A nanobody against the sheet face of CyaY

An exposed β-sheet is an awkward surface to bind, because its nonpolar patches lie among charged side chains and backbone groups that water already satisfies. That is the problem posed by this site on CyaY, an iron-sulfur cluster assembly protein from Myxococcia, where several strands meet a glycine-rich turn.

The target sequence is MAASKYRERARQTMTAIVSAFDDVDADDVDVEEAGDVIHLRFRGGSRCVINTQSPVEQIWLAGEGRGWHFSYDETHGKWVSDKDSDEELFAVIARITKNAVSIDLTF

The starting nanobody is QVQLVESGGGLVQAGDSLTLSCAASGRTSSVALYGWFRQHPGKEREFVASIIVIVDYTYYADSVKGRFTISRDDVKNMVYLQMNSLKPEDTAVYYCAASEPWVNMDDEDEYDYWGQGTQVTVSS

None of these binders has been made or assayed, and all structures and binding effects are predictions. Numbering is sequential along each chain and follows no antibody scheme. Each candidate is compared with the template, the best design so far.

The first replacement is Y59K, in CDR2, where the tyrosine rests against E64 and G65 of the target's turn. Predicted binding is reduced. No reliable pose emerges, so it is only an inference that a flexible, charged chain substitutes poorly for the ring.

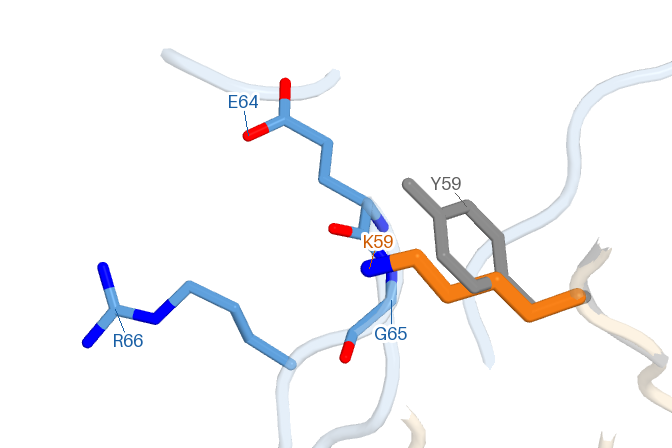
Y59K overlaid on the template's pose, with the old side chain gray, the new one orange, and target E64, G65 and R66 blue. Here and below, any dashes link polar atoms that lie close in one sampled model; the discussion ignores those that don't recur across predictions.

Y59R puts arginine in place of the same contact with target E64 and G65. This is also a predicted loss, with an uncertain pose. Positive charge near the glutamate apparently does not make up for the tyrosine.

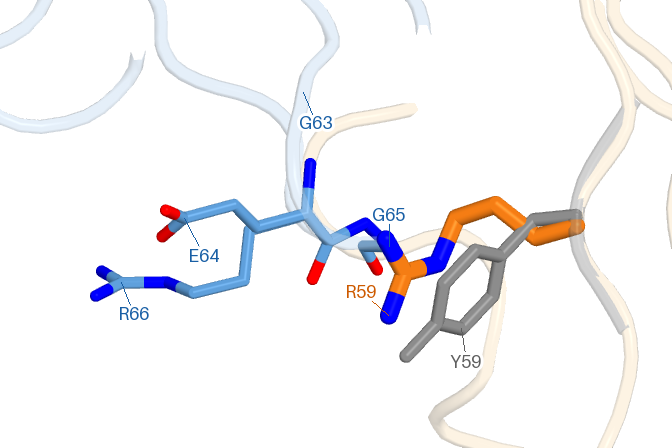
Y59R overlaid on the template's pose, with target G63 through R66.

Y59S exchanges that ring on the turn for a small hydroxyl side chain. It is predicted to weaken binding. The complex is again poorly defined, and a hydroxyl alone seems insufficient here.

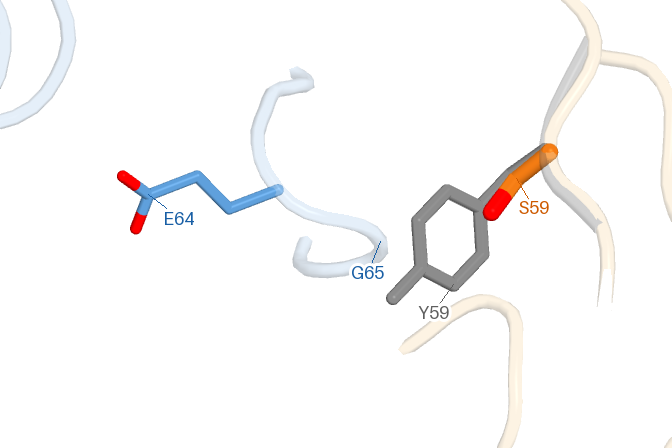
Y59S overlaid on the template's pose, with target E64 and G65.

Y57F removes the hydroxyl from a CDR2 tyrosine that lies on target R47, V49 and A62 and hydrogen-bonds to the backbone of R47 and E64. The result is a predicted loss. The candidate cannot be placed with confidence, but the missing hydrogen bonds are a plausible cause.

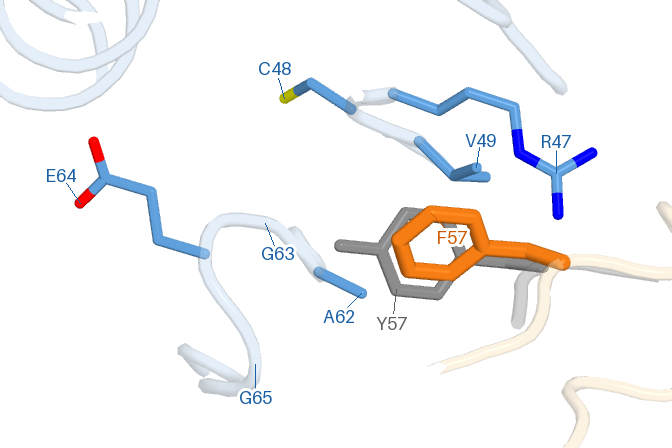
Y57F with target R47, V49, A62 and E64.

In CDR3, M105F alters a methionine that touches target G65 and shares a backbone-to-backbone hydrogen bond with it. The replacement is predicted to impair binding. There is no dependable pose to explain why, though a rigid ring might disturb that close approach of the main chains.

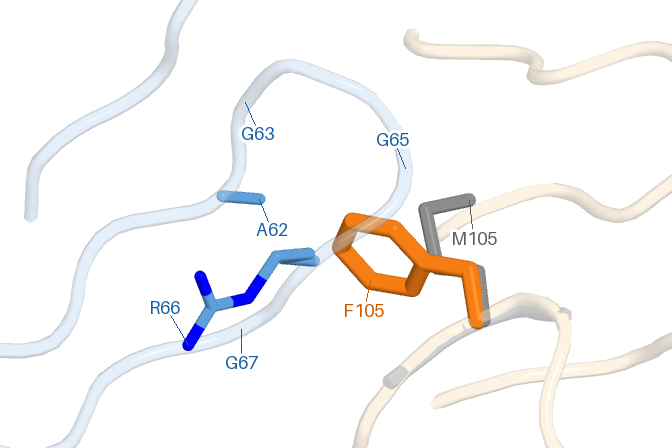
M105F overlaid on the template's pose, with target G65, R66 and G67.

Y59H offers target E64 and G65 a smaller ring in place of tyrosine. Predicted binding is essentially unchanged, and the starting design remains the template. Histidine retains only the G65 contact, while binder W102 loses target W60 and L61. Alongside the lysine, arginine and serine results, this suggests that an aromatic ring against the glycine is what counts.

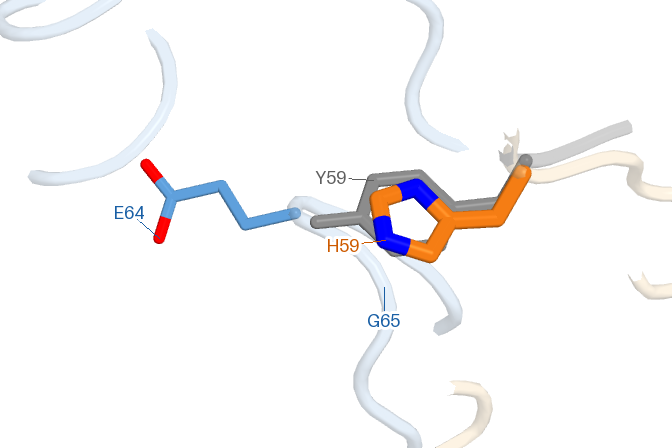
Y59H with target E64 and G65.

I52T shrinks a CDR2 isoleucine that only grazes target A62. Predicted binding is improved, and this becomes the template. Threonine makes no persistent target contact. Binder W102 gains target R66 while leaving W60 and L61, and binder Y57 loses its hydrogen bond to the R47 backbone. These shifts do not readily explain the gain, which may be indirect.

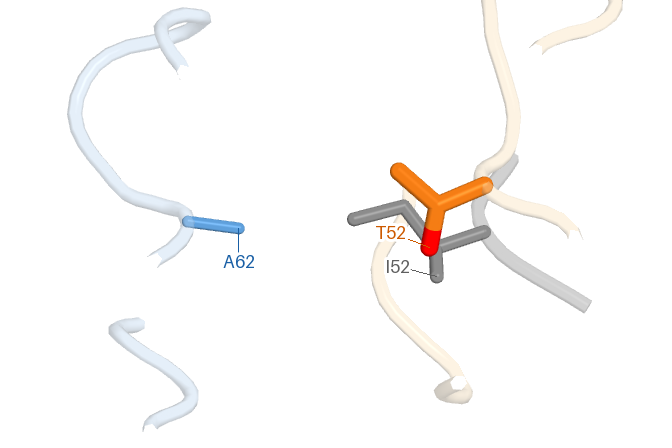
I52T with target A62.

Y57S truncates the tyrosine, which now covers target R47, V49, A62 and G63 and hydrogen-bonds to the backbone of E64 and G65. A large predicted loss follows, with no trustworthy pose. Serine is probably too short either to cover the strands or to carry its hydroxyl to the turn.

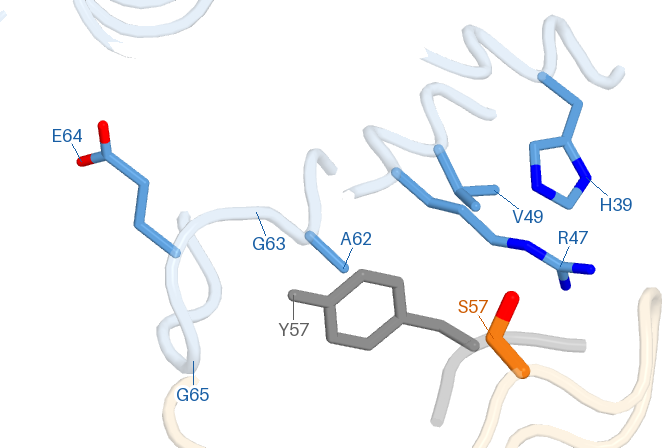
Y57S with target R47, V49 and A62 through G65.

N104D gives a negative charge to a CDR3 residue that just brushes target G65 and R66. It is predicted to strengthen binding greatly and joins I52T in the template. The aspartate lies against R66, forms a salt bridge with it, and hydrogen-bonds to the backbone of target G67. Binder P101 picks up target W60 and H69, binder W102 trades R66 and G67 for V49, and binder V55 leaves N51. Since the side chain hardly changes size, the carboxylate probably anchors the loop and helps seat its neighbors.

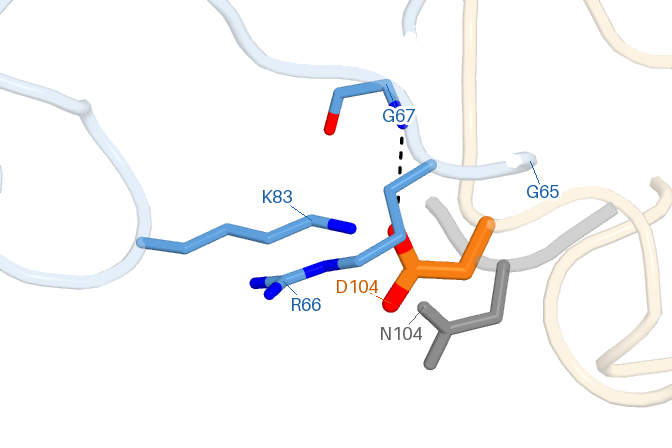
N104D with target G65, R66, G67 and K83.

S29F enlarges a CDR1 serine that has no lasting contact with the target. Predicted binding is about the same, so serine stays. Phenylalanine finds no steady partner either, presumably because it sits too far from the site.

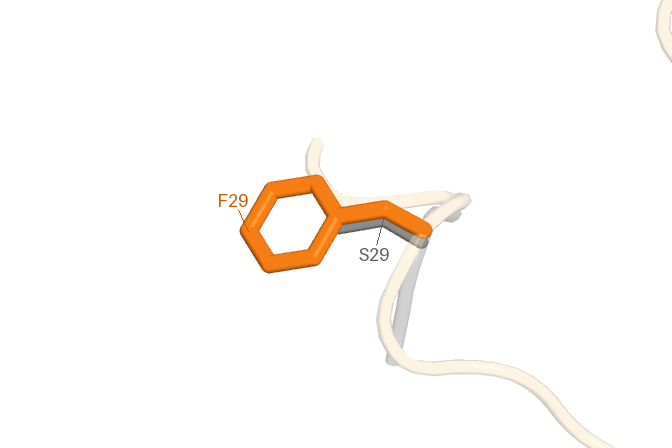
S29F, with no target residue near enough to draw.

V55F replaces a CDR2 valine that sits on target V37 and V49. Here predicted binding is reduced. The ring keeps both partners and adds target E32, A34 and H39, and its backbone hydrogen-bonds to R47. The wider footprint does not account for the loss, although covering polar groups with a nonpolar ring could carry a cost.

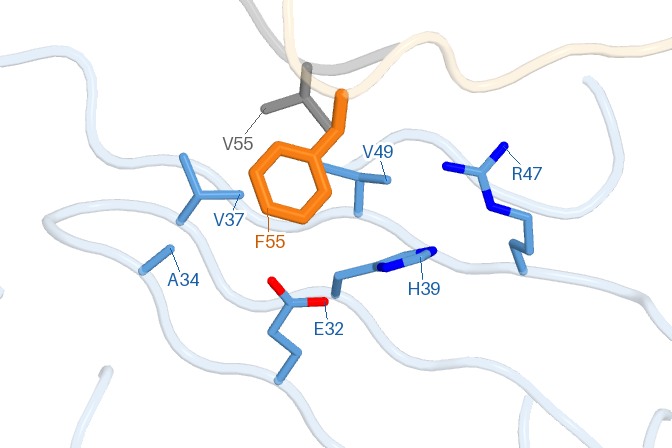
V55F with target E32, A34, V37, H39, R47 and V49.

E110Y swaps out the CDR3 glutamate that forms a salt bridge with target K83. The predicted loss is large. Tyrosine scarcely reaches the lysine, binder P101 loses target W60 and H69, and binder W102 loses V49, while binder V55 regains N51. The charge pair likely helps hold the rest of CDR3 in position.

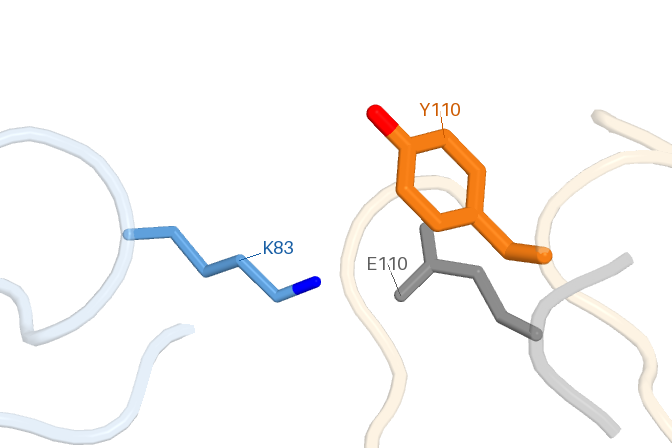
E110Y with target K83.

Y59H returns on the template carrying T52 and D104, where tyrosine still meets target E64 and G65. Predicted binding shows no real change, and tyrosine is retained. Histidine again keeps G65 alone, while binder I54 gains target W60. The E64 contact appears dispensable.

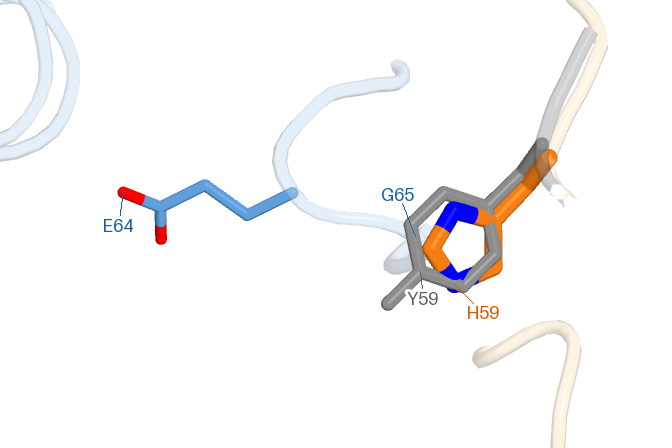
Y59H with target E64 and G65.

D104S removes the carboxylate that engages target R66 and the G67 backbone. Predicted binding is sharply reduced. Serine only skims target G65, binder P101 loses W60 and H69, and binder W102 shifts from V49 back to R66 and G67, although binder I54 gains W60. This largely reverses the changes seen with N104D, supporting the idea that the charge organizes the loop.

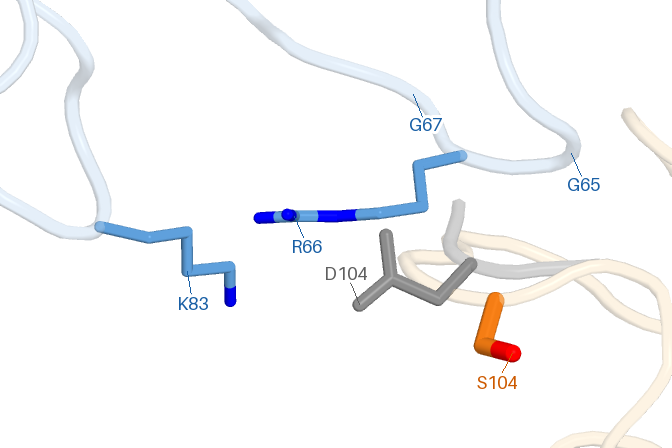
D104S with target G65, R66, G67 and K83.

W102N replaces the CDR3 tryptophan that spans target V49, N51, W60, L61 and A62 and whose backbone hydrogen-bonds to H69. It is predicted to impair binding severely. Asparagine makes only glancing contact with target G67 and H69. Binder P101 loses W60 and H69, and binder D104 no longer lies closely against R66. A small amide presumably cannot supply the broad surface that the indole lays across the sheet.

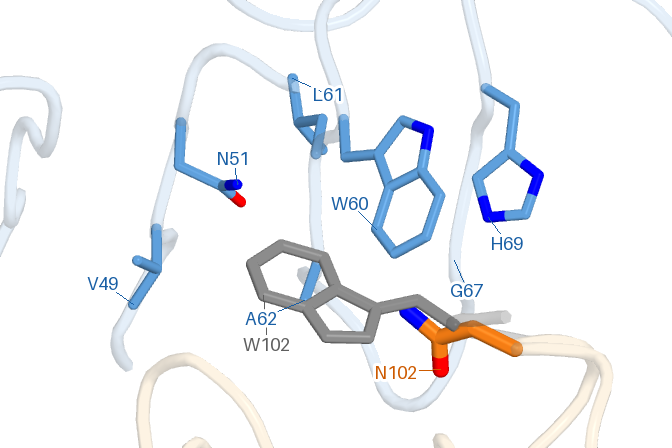
W102N with target V49, N51, W60, L61, A62, G67 and H69.

E110D shortens the acid paired with target K83 by one methylene. This is predicted to weaken binding. Aspartate has no stable target contact, which suggests that the salt bridge depends on reach as well as charge.

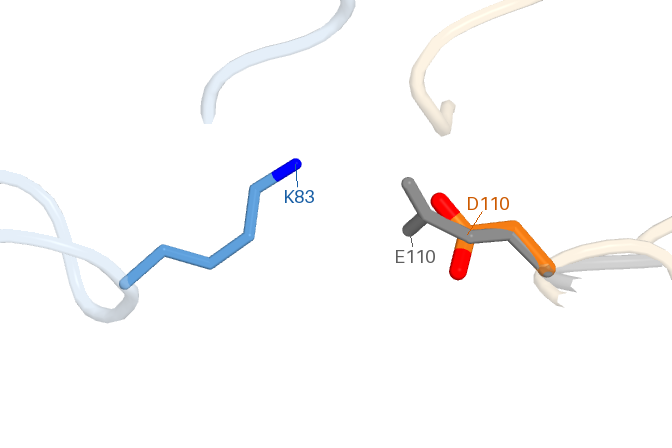
E110D with target K83.

Y57R substitutes arginine for the tyrosine linking target R47, V49, A62 and G63 to the backbone of the turn. Predicted binding is greatly reduced. No convincing pose is found, but losing the ring and bringing a positive charge near R47 could both contribute.

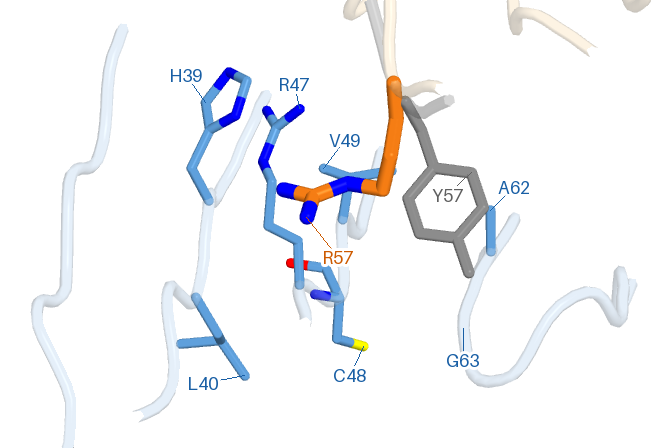
Y57R overlaid on the template's pose, with target H39, R47, V49 and A62.

Y57F is tried again on the present template, where the tyrosine hydrogen-bonds to the backbone of target E64 and G65. This time the predicted loss is large. Phenylalanine still rests on target R47, V49 and A62, but the hydrogen bonds and the G63 contact are gone. Because most of the packing survives, the hydroxyl itself appears to be critical.

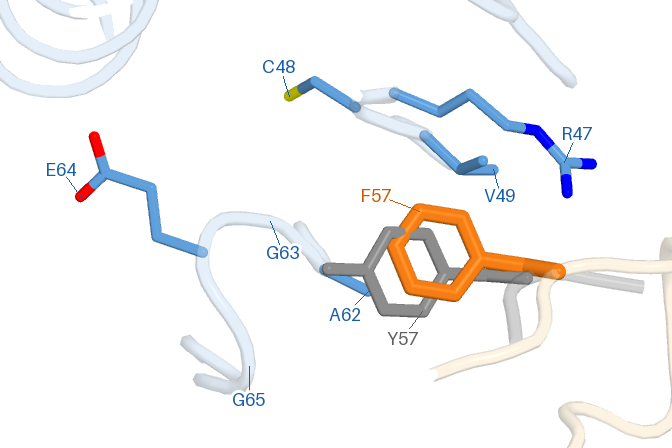
Y57F with target R47, V49 and A62 through G65.

P101K changes the CDR3 proline that leans on target W60 and H69. It brings a predicted gain and is carried forward. Lysine touches the same residues, so the contacts leave the reason open. A freer backbone or a favorable interaction between the cation and the aromatic rings might contribute.

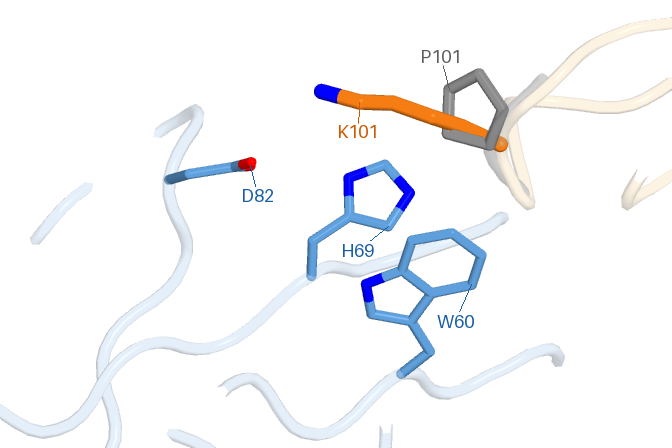
P101K with target W60, H69 and D82.

The best design overall combines I52T, P101K and N104D. Its interface is modelled with confidence, and its predicted binding is greatly improved over the start.

Its sequence is QVQLVESGGGLVQAGDSLTLSCAASGRTSSVALYGWFRQHPGKEREFVASITVIVDYTYYADSVKGRFTISRDDVKNMVYLQMNSLKPEDTAVYYCAASEKWVDMDDEDEYDYWGQGTQVTVSS

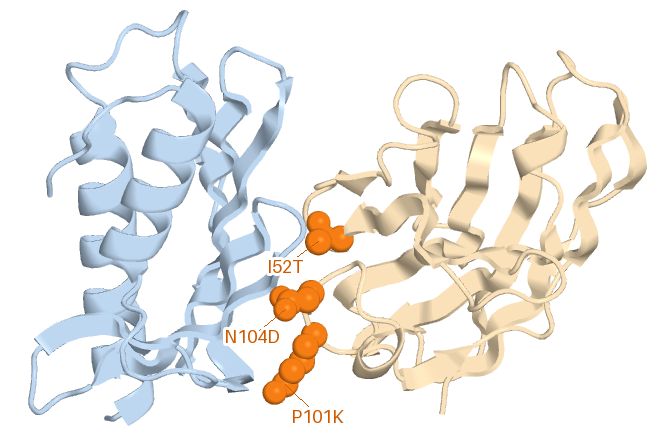
The final complex, with the target pale blue, the binder pale orange, and the side chains changed by I52T, P101K and N104D as orange spheres.

The predictions favor a binder that covers this sheet with aromatic side chains from CDR2 and CDR3. Position 57 calls for tyrosine, with its ring on the strands and its hydroxyl at the backbone of the turn, and position 102 for the broad face of tryptophan. Position 59 prefers a ring against target G65, either tyrosine or histidine. Acidic residues complete the arrangement, with aspartate at 104 against target R66 and the G67 backbone, and glutamate at 110 reaching target K83. Threonine at 52 and lysine at 101 are also favored, for less certain reasons.

The same predictions argue against shrinking the aromatic residues to small polar ones, placing positive charge at 57 or 59, neutralizing either acid, or shortening the one at 110. Added bulk is no shortcut, since phenylalanine is predicted to weaken binding in place of V55 or M105 and to add nothing at position 29.